User: The target is an HTH arsR-type domain-containing protein from Actinomycetes.

Target sequence: MPDTFPLSAAKAADLAACHRALGDPVRLRILSVILAAENQESCVNEVAAHFDLTQPTVSHHLKVLHEAKLVNRERRGNWIYYSAAPNIAAMVTRFLPAI

Starting binder sequence: MSEEILEKAYRDFKELLEKAKGGESIESVIEEMKEAFEEFVKEVEKEEGKEYNSEESLEDLLDDLIEYITNSMPGMSEEDNKLFAKLTEELL

Computed backbone of the complex, before any changes:
């Protein structure tokens, strides 16, 4: 995203949605599991194996991350593989300059 | 989308998977699954008040449904998984 100040209403809404999706400790941990996985991608059953969570619960969190454009997904057979969006670090940090 | 819409489509797909396992032709089952998926899409469109008319949006709905189904049948055998993947591969 281009770093234009002051933020437009549309850019502020996009950033807010991103931060809302990341504002959950379970979703942060799920994202970290994906980033640590081989090829930086994973599916519901693999992610669920790292937690004491059901697959439907993990699926819900992944859907929230996907709707916020923080993860991409691709169907391979019966499995949906999720990977971190390539610009995720920029989306999170661009708003807050280094001090 | 409501779980009721997902649950109905899941039951339809589960029944069709069982028909394929029971010896019905793969082509016949695929046609019935296409019809079940089209019904699923119509129900989602009615609930959300919007159309899903692009390949990308239809693929998103199919992905949501397939993940719901596999989450609902976690003990599916490798053979059943391969058959299900074959049936769903051609829906779009």
């Amino acid at each position: 995203m281009p770093d234009t100040f002051p933020l437009s209403a549309a850019k502020a809404a996009d950033l807010a949605a991103c931060h809302r999706a990341l504002g959950d400790p379970v979703r942060l941990r799920i994202l970290s599991v994906i980033l640590a996985a081989e090829n930086q991608e994973s599916c519901v059953n693999e992610v669920a194996a790292h937690f004491d969570l059901t697959q439907p619960t993990v699926s819900h969190h992944l859907k929230v991350l996907h709707e916020a454009k923080l993860v991409n997904r691709e169907r391979r057979g019966n499995w949906i593989y999720y990977s971190a969006a390539p610009n995720i670090a920029a989306m999170v940090t661009r708003f807050l300059p280094a001090i | 989308m409501s779980e009721e819409i997902l649950e109905k489509a899941y039951r339809d797909f589960k029944e069709l998977l069982e028909k394929a396992k029971g010896g019905e032709s793969i082509e016949s089952v695929i046609e019935e699954m296409k019809e079940a998926f089209e019904e699923f899409v119509k129900e989602v469109e009615k609930e959300e008040g919007k159309e899903y008319n692009s390949e990308e949006s239809l693929e998103d709905l199919l992905d949501d449904l397939i993940e719901y189904i596999t989450n609902s049948m976690p003990g599916m055998s490798e053979e059943d998984n391969k058959l299900f993947a074959k049936l769903t591969e051609e829906l779009l």

Model: All structures and outcomes here come from computation, not from measurements of binding.

User: Binder Asp60 has a salt bridge and a backbone hydrogen bond with target Arg73. What is the predicted outcome of changing aspartate 60 to glutamate?

Model: A reduction. Glu60 only grazes target His66 and Arg73, so the longer side chain seems to fit this pose poorly. The starting binder remains the current lead.

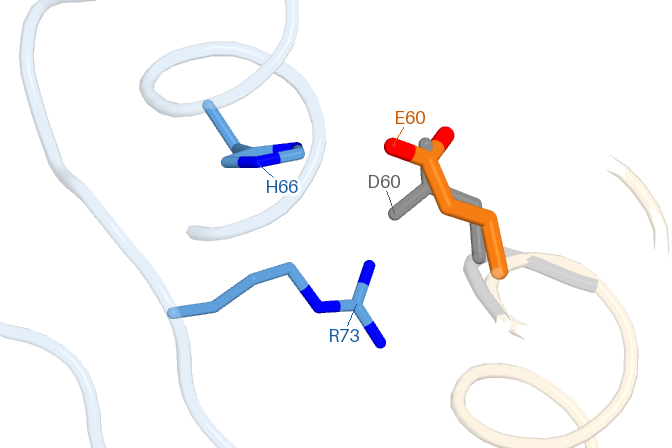
Aspartate 60 (old, gray) to glutamate (new, orange), with target His66 and Arg73 (blue). Each close-up shows one of several predicted models, with close polar atoms joined by dashes; some don't hold up in repeat predictions, and the text doesn't count them.

User: Binder Leu62 brushes target Arg75, while Ile66 rests against Arg75 and Asn78. Would leucine 62 to aspartate, plus isoleucine 66 to tyrosine, strengthen the modelled grip?

Model: No, it weakens, and no reliable pose emerges. The added charge or the bulky ring could be responsible.

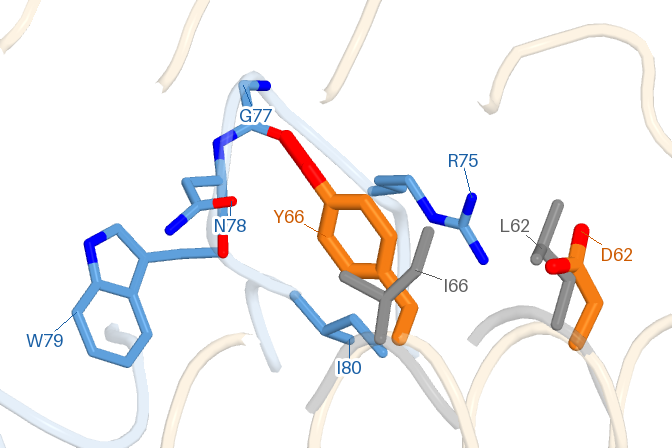
Leucine 62 to aspartate and isoleucine 66 to tyrosine, with target Arg75, Asn78 and neighbors.

User: Binder Asp63 pairs with target Arg75 and touches Ile80. Is predicted binding lower or higher after aspartate 63 to leucine?

Model: Higher, and this variant becomes the current lead. Leu63 lies against Arg73, Arg75 and Ile80 on the target's strands. Arginine has a hydrocarbon stem, and covering these stems and Ile80 apparently outweighs the lost salt bridge.

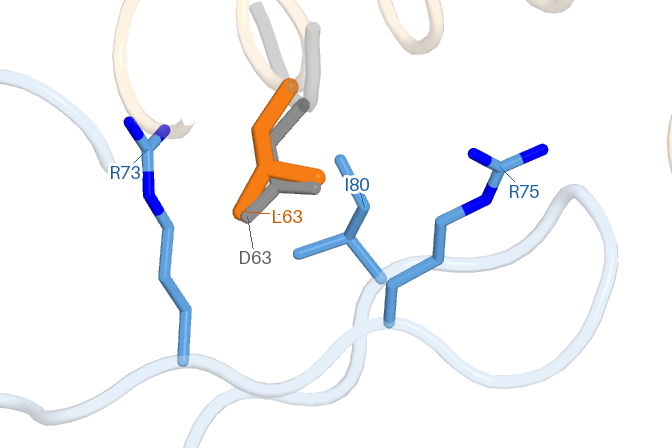
Aspartate 63 to leucine, with target Arg73, Arg75 and Ile80.

User: With Leu63 covering that patch, what is the computed outcome of leucine 63 to alanine?

Model: A reduction. Ala63 reaches only target Ile80, and binder Ile66 loses target Arg75. A methyl group is probably too small to fill the space.

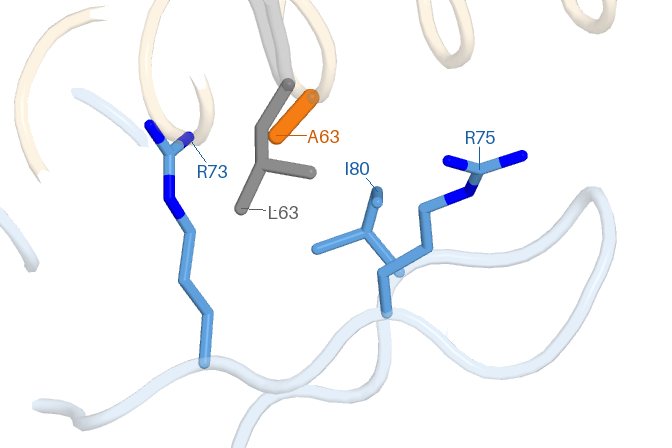
Leucine 63 to alanine, with target Arg73, Arg75 and Ile80.

User: Binder Ala85 meets the target's loop at Gly77, with a backbone hydrogen bond to Asn78. Would alanine 85 to serine tighten the predicted grip?

Model: No, it stays roughly where it was, so alanine is kept. Ser85 loses Gly77 but retains the backbone bond, which may matter more.

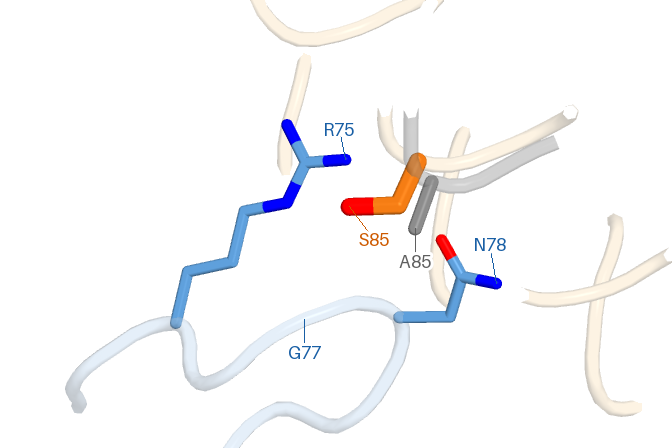
Alanine 85 to serine, with target Arg75, Gly77 and Asn78.

User: Binder Glu89 skims target Arg75 and Gly77. Is modelled binding lower or higher after glutamate 89 to histidine?

Model: Essentially the same, and glutamate stays. His89 just brushes Arg75, suggesting that this position contributes little in this pose.

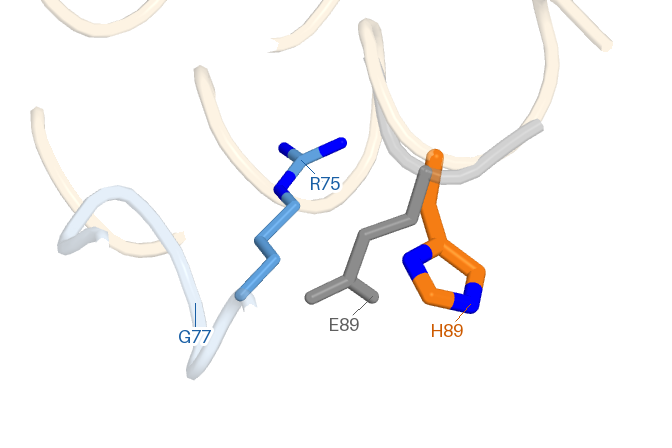
Glutamate 89 to histidine, with target Arg75 and Gly77.

User: Binder Leu63 covers target Arg73, Arg75 and Ile80, and Ile66 touches Arg75 and Asn78. What is predicted for leucine 63 to glutamine with isoleucine 66 to glutamate?

Model: A large reduction, with no dependable pose. Making both side chains polar probably disrupts the nonpolar patch, though their effects cannot be separated.

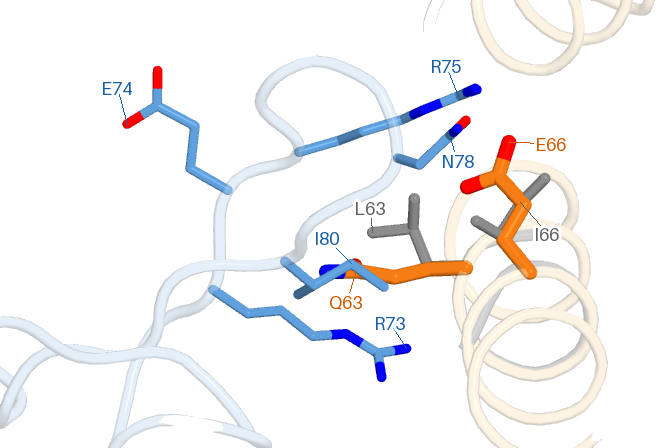
Leucine 63 to glutamine and isoleucine 66 to glutamate, overlaid on the earlier pose, with target Arg73, Arg75, Ile80 and neighbors.

User: Would isoleucine 66 to aspartate alone, at that contact with target Arg75 and Asn78, strengthen the computed grip?

Model: No, it weakens sharply, and the binder's placement becomes uncertain. Despite the nearby arginine, this position seems to need nonpolar packing more than a negative charge.

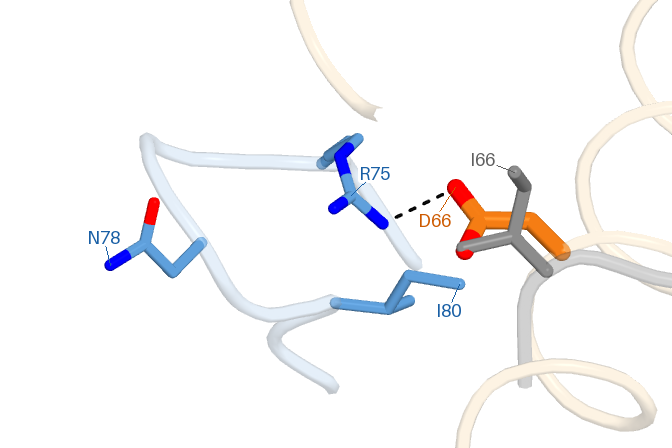
Isoleucine 66 to aspartate, with target Arg75, Asn78 and Ile80.

User: Binder Asp64 forms salt bridges with target Lys63 and Arg73. Is predicted binding lower or higher after aspartate 64 to glycine?

Model: Much lower, without a trustworthy pose. Glycine removes the charge and may also loosen the binder's third helix.

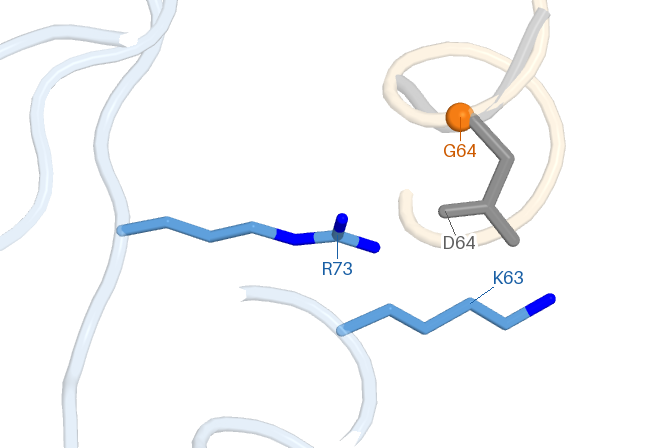
Aspartate 64 to glycine, overlaid on the earlier pose, with target Lys63 and Arg73.

User: Binder Glu67 touches target Val44 and Ile80 and hydrogen-bonds to Ser59 and Tyr82. What is the modelled outcome of glutamate 67 to serine?

Model: A large reduction, and no convincing pose. Serine is probably too short to link the target's helices and strands as glutamate does.

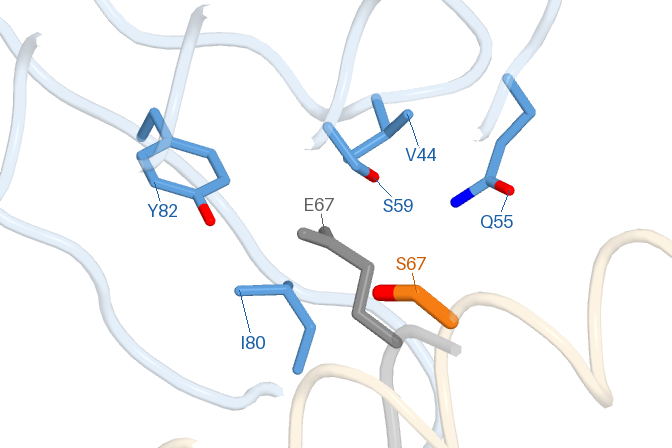
Glutamate 67 to serine, with target Val44, Gln55, Ser59, Ile80 and Tyr82.

User: Binder Asn71 touches target Gln55 and Pro56 and hydrogen-bonds to Ser59. Would asparagine 71 to leucine strengthen the predicted grip?

Model: Yes, and this becomes the current lead. Leu71 settles against target Val44, Gln55 and Trp79, while binder Thr70 gains contact with Trp79 and a hydrogen bond to the Asn78 backbone. The nonpolar contacts likely more than repay the lost bond.

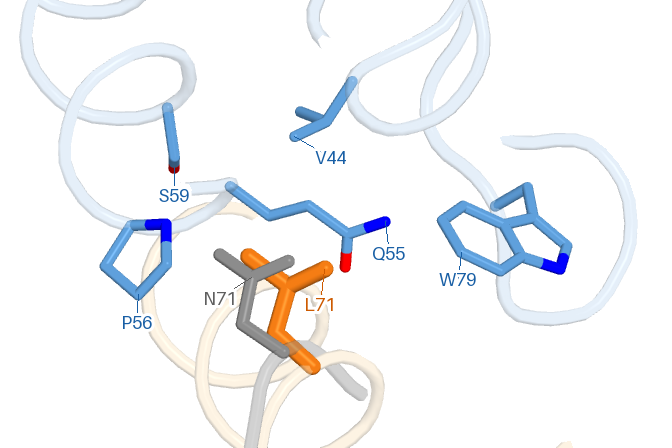
Asparagine 71 to leucine, with target Val44, Gln55, Pro56, Ser59 and Trp79.

User: Binder Thr88 hydrogen-bonds to target Arg75. Is computed binding lower or higher after threonine 88 to leucine?

Model: Lower. Leu88 only skims target Arg75 and Asn78, and binder Ile66 loses Arg75. In this pose, leucine apparently offers too little to replace the hydrogen bond.

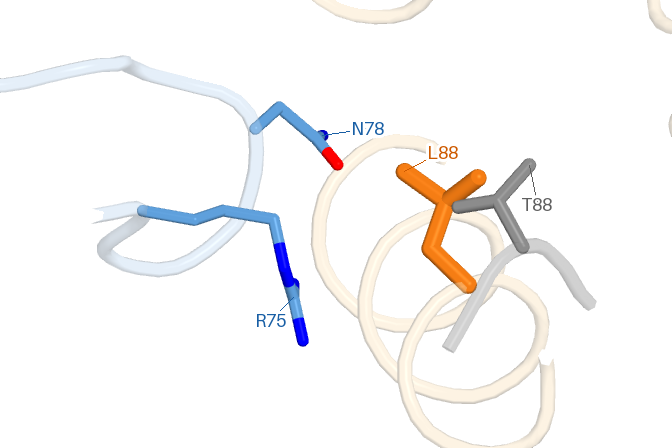
Threonine 88 to leucine, with target Arg75 and Asn78.

User: Met76, in a binder loop, lightly touches target Asn78. What is the predicted outcome of methionine 76 to arginine?

Model: No meaningful shift, so methionine stays. Arg76 is just as peripheral, and binder Asn81 loses its hydrogen bond to target Asn78 at little apparent cost.

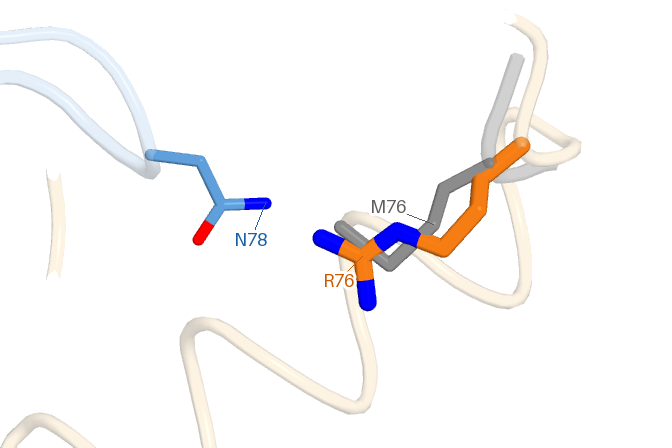
Methionine 76 to arginine, with target Asn78.

User: Binder Leu63 lies against target Arg73, Arg75 and Ile80. Would returning leucine 63 to aspartate strengthen the modelled grip now?

Model: No, it weakens. Asp63 forms salt bridges with both arginines and still touches Ile80, but binder Thr88 loses its bond to Arg75. Nonpolar coverage again seems worth more than charge pairing here.

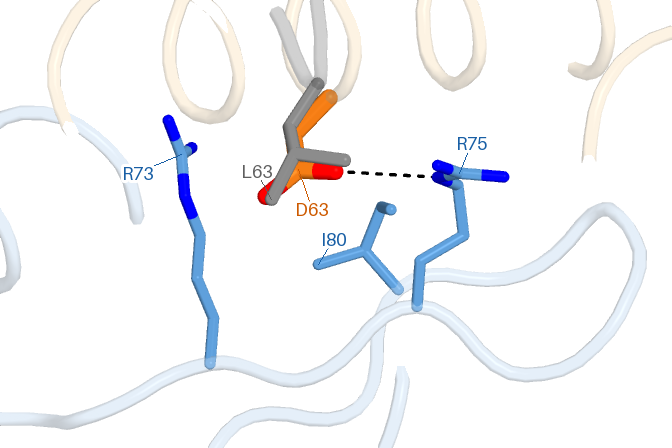
Leucine 63 to aspartate, with target Arg73, Arg75 and Ile80.

User: Binder Thr70 touches target Trp79 and bonds to the Asn78 backbone, while Thr88 bonds to Arg75. Is predicted binding lower or higher after threonine 70 to asparagine plus threonine 88 to leucine?

Model: Higher, and both substitutions enter the current lead. Asn70 hydrogen-bonds to the backbone of target Asn78 and Ile80, makes a backbone bond with Asn45, and touches Val44 and Trp79. Leu88 rests on Asn78. Binder Glu67 gains a salt bridge to target Arg73 as Asp60 loses its own. Since Leu88 alone was unfavorable, Asn70 probably drives the gain, though it may also reposition Leu88 helpfully.

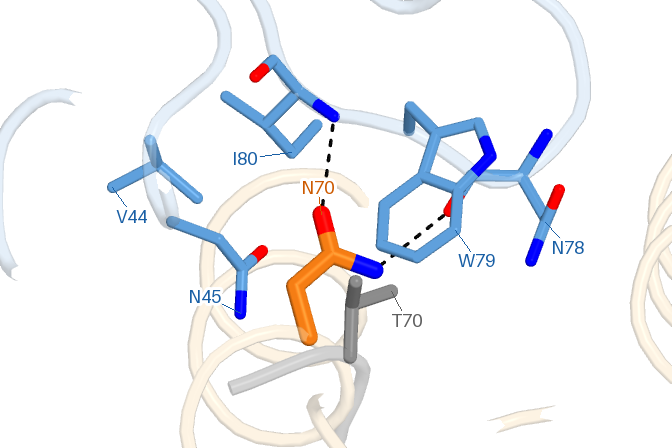
Threonine 70 to asparagine, with the old binder overlaid on the new pose and target Val44, Asn45, Asn78, Trp79 and Ile80.

User: Binder Ser72 hydrogen-bonds to target Gln55. What is the computed outcome of serine 72 to asparagine?

Model: A large reduction. Asn72 has no stable target contact, binder Tyr68 loses its backbone bond to Gln55, and binder Glu67 loses target Val44 and its Arg73 salt bridge. The larger side chain may unseat this end of the helix.

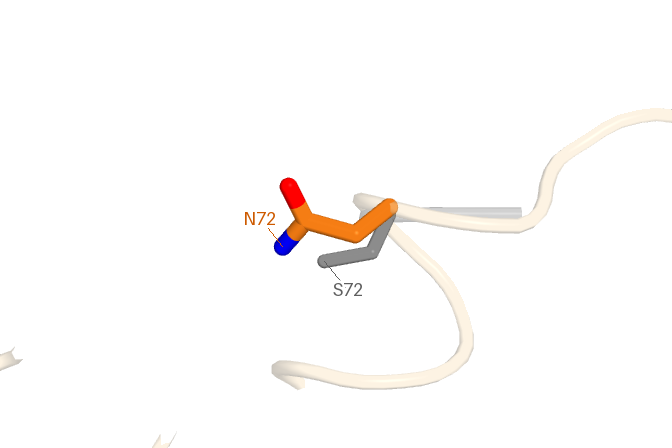
Serine 72 to asparagine, with the old binder overlaid on the new pose and no target residue close enough to draw.

User: Binder Leu71 sits against target Val44 and Gln55. Would returning leucine 71 to asparagine strengthen the predicted grip?

Model: No, it weakens greatly. Asn71 recovers target Pro56 and the Ser59 hydrogen bond but leaves Val44, and binder Tyr68 loses target Gln55. This supports a nonpolar anchor beside Val44.

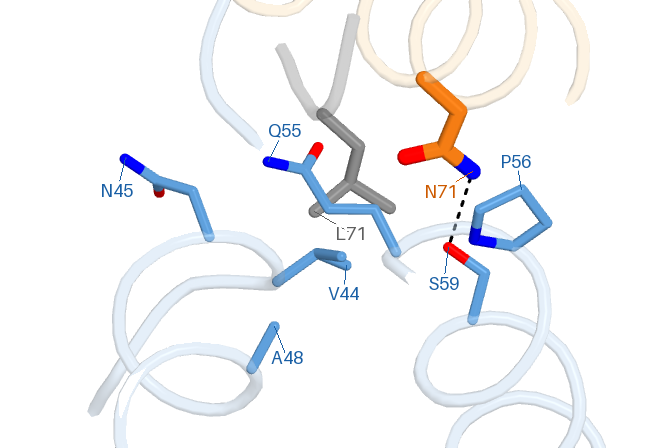
Leucine 71 to asparagine, with target Val44, Gln55, Pro56, Ser59 and neighbors.

User: Binder Asp60 now only grazes target Arg73. Is modelled binding lower or higher after aspartate 60 to glutamate in this lead?

Model: Essentially the same, so aspartate stays. Glu60 gains a salt bridge to Arg73 without evident benefit. Unlike in the starting binder, Asp60 has no firm contact to lose, which may explain the tolerance.

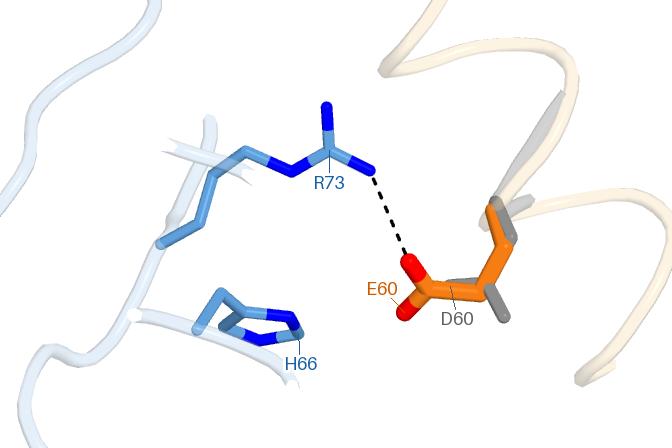
Aspartate 60 to glutamate, with target His66 and Arg73.

User: Pro74, in a binder loop, brushes target Asn45. What is the predicted outcome of proline 74 to lysine?

Model: A large reduction. Lys74 makes no lasting contact, and binder Glu67 loses its packing against target Val44 and Tyr82 and its Arg73 salt bridge. Proline's faint contact cannot explain this; its rigidity may help shape the loop.

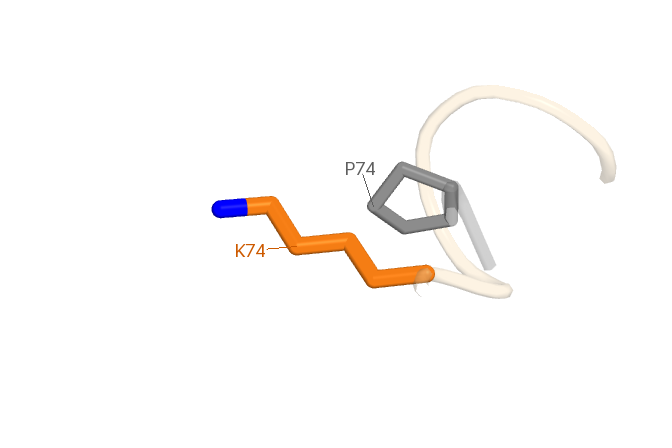
Proline 74 to lysine, with the old binder overlaid on the new pose and no target residue close enough to draw.

User: Which design is best overall, and what does this target want?

Model: The best carries aspartate 63 to leucine, threonine 70 to asparagine, asparagine 71 to leucine and threonine 88 to leucine. It is predicted to bind far better than the start, with a confidently modelled interface.

Final binder sequence: MSEEILEKAYRDFKELLEKAKGGESIESVIEEMKEAFEEFVKEVEKEEGKEYNSEESLEDLLLDLIEYINLSMPGMSEEDNKLFAKLLEELL

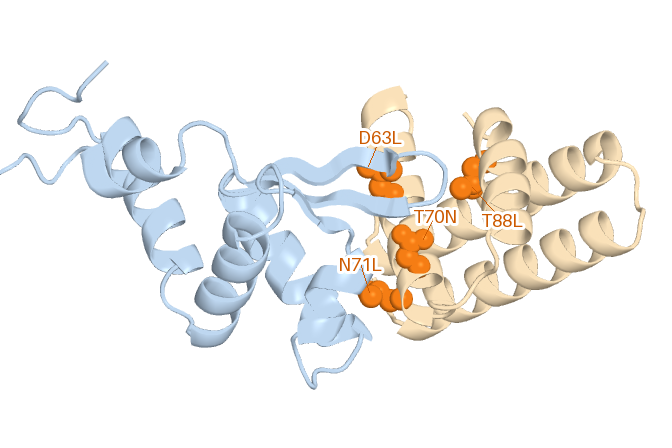
The final complex, with the target pale blue, the binder pale orange and the substituted side chains as orange spheres.

The predictions favor an interface carried mainly by the binder's third helix. They favor nonpolar side chains at Leu63 and Ile66, against the target's arginine stems and Ile80, and at Leu71, against target Val44. Binder Asp64 supplies an acid for target Arg73, and Glu67 has the reach to bond with Ser59, Arg73 and Tyr82. Binder Asn70, favored together with Leu88, hydrogen-bonds to the target's backbone around Trp79. The small Ser72 and rigid Pro74 appear worth preserving, while binder positions 76, 85 and 89 tolerate the substitutions tried.

The predictions disfavor shortening binder residues 63, 64 or 67, returning 71 to asparagine, and placing acids at 63 or 66 merely because target arginines are nearby.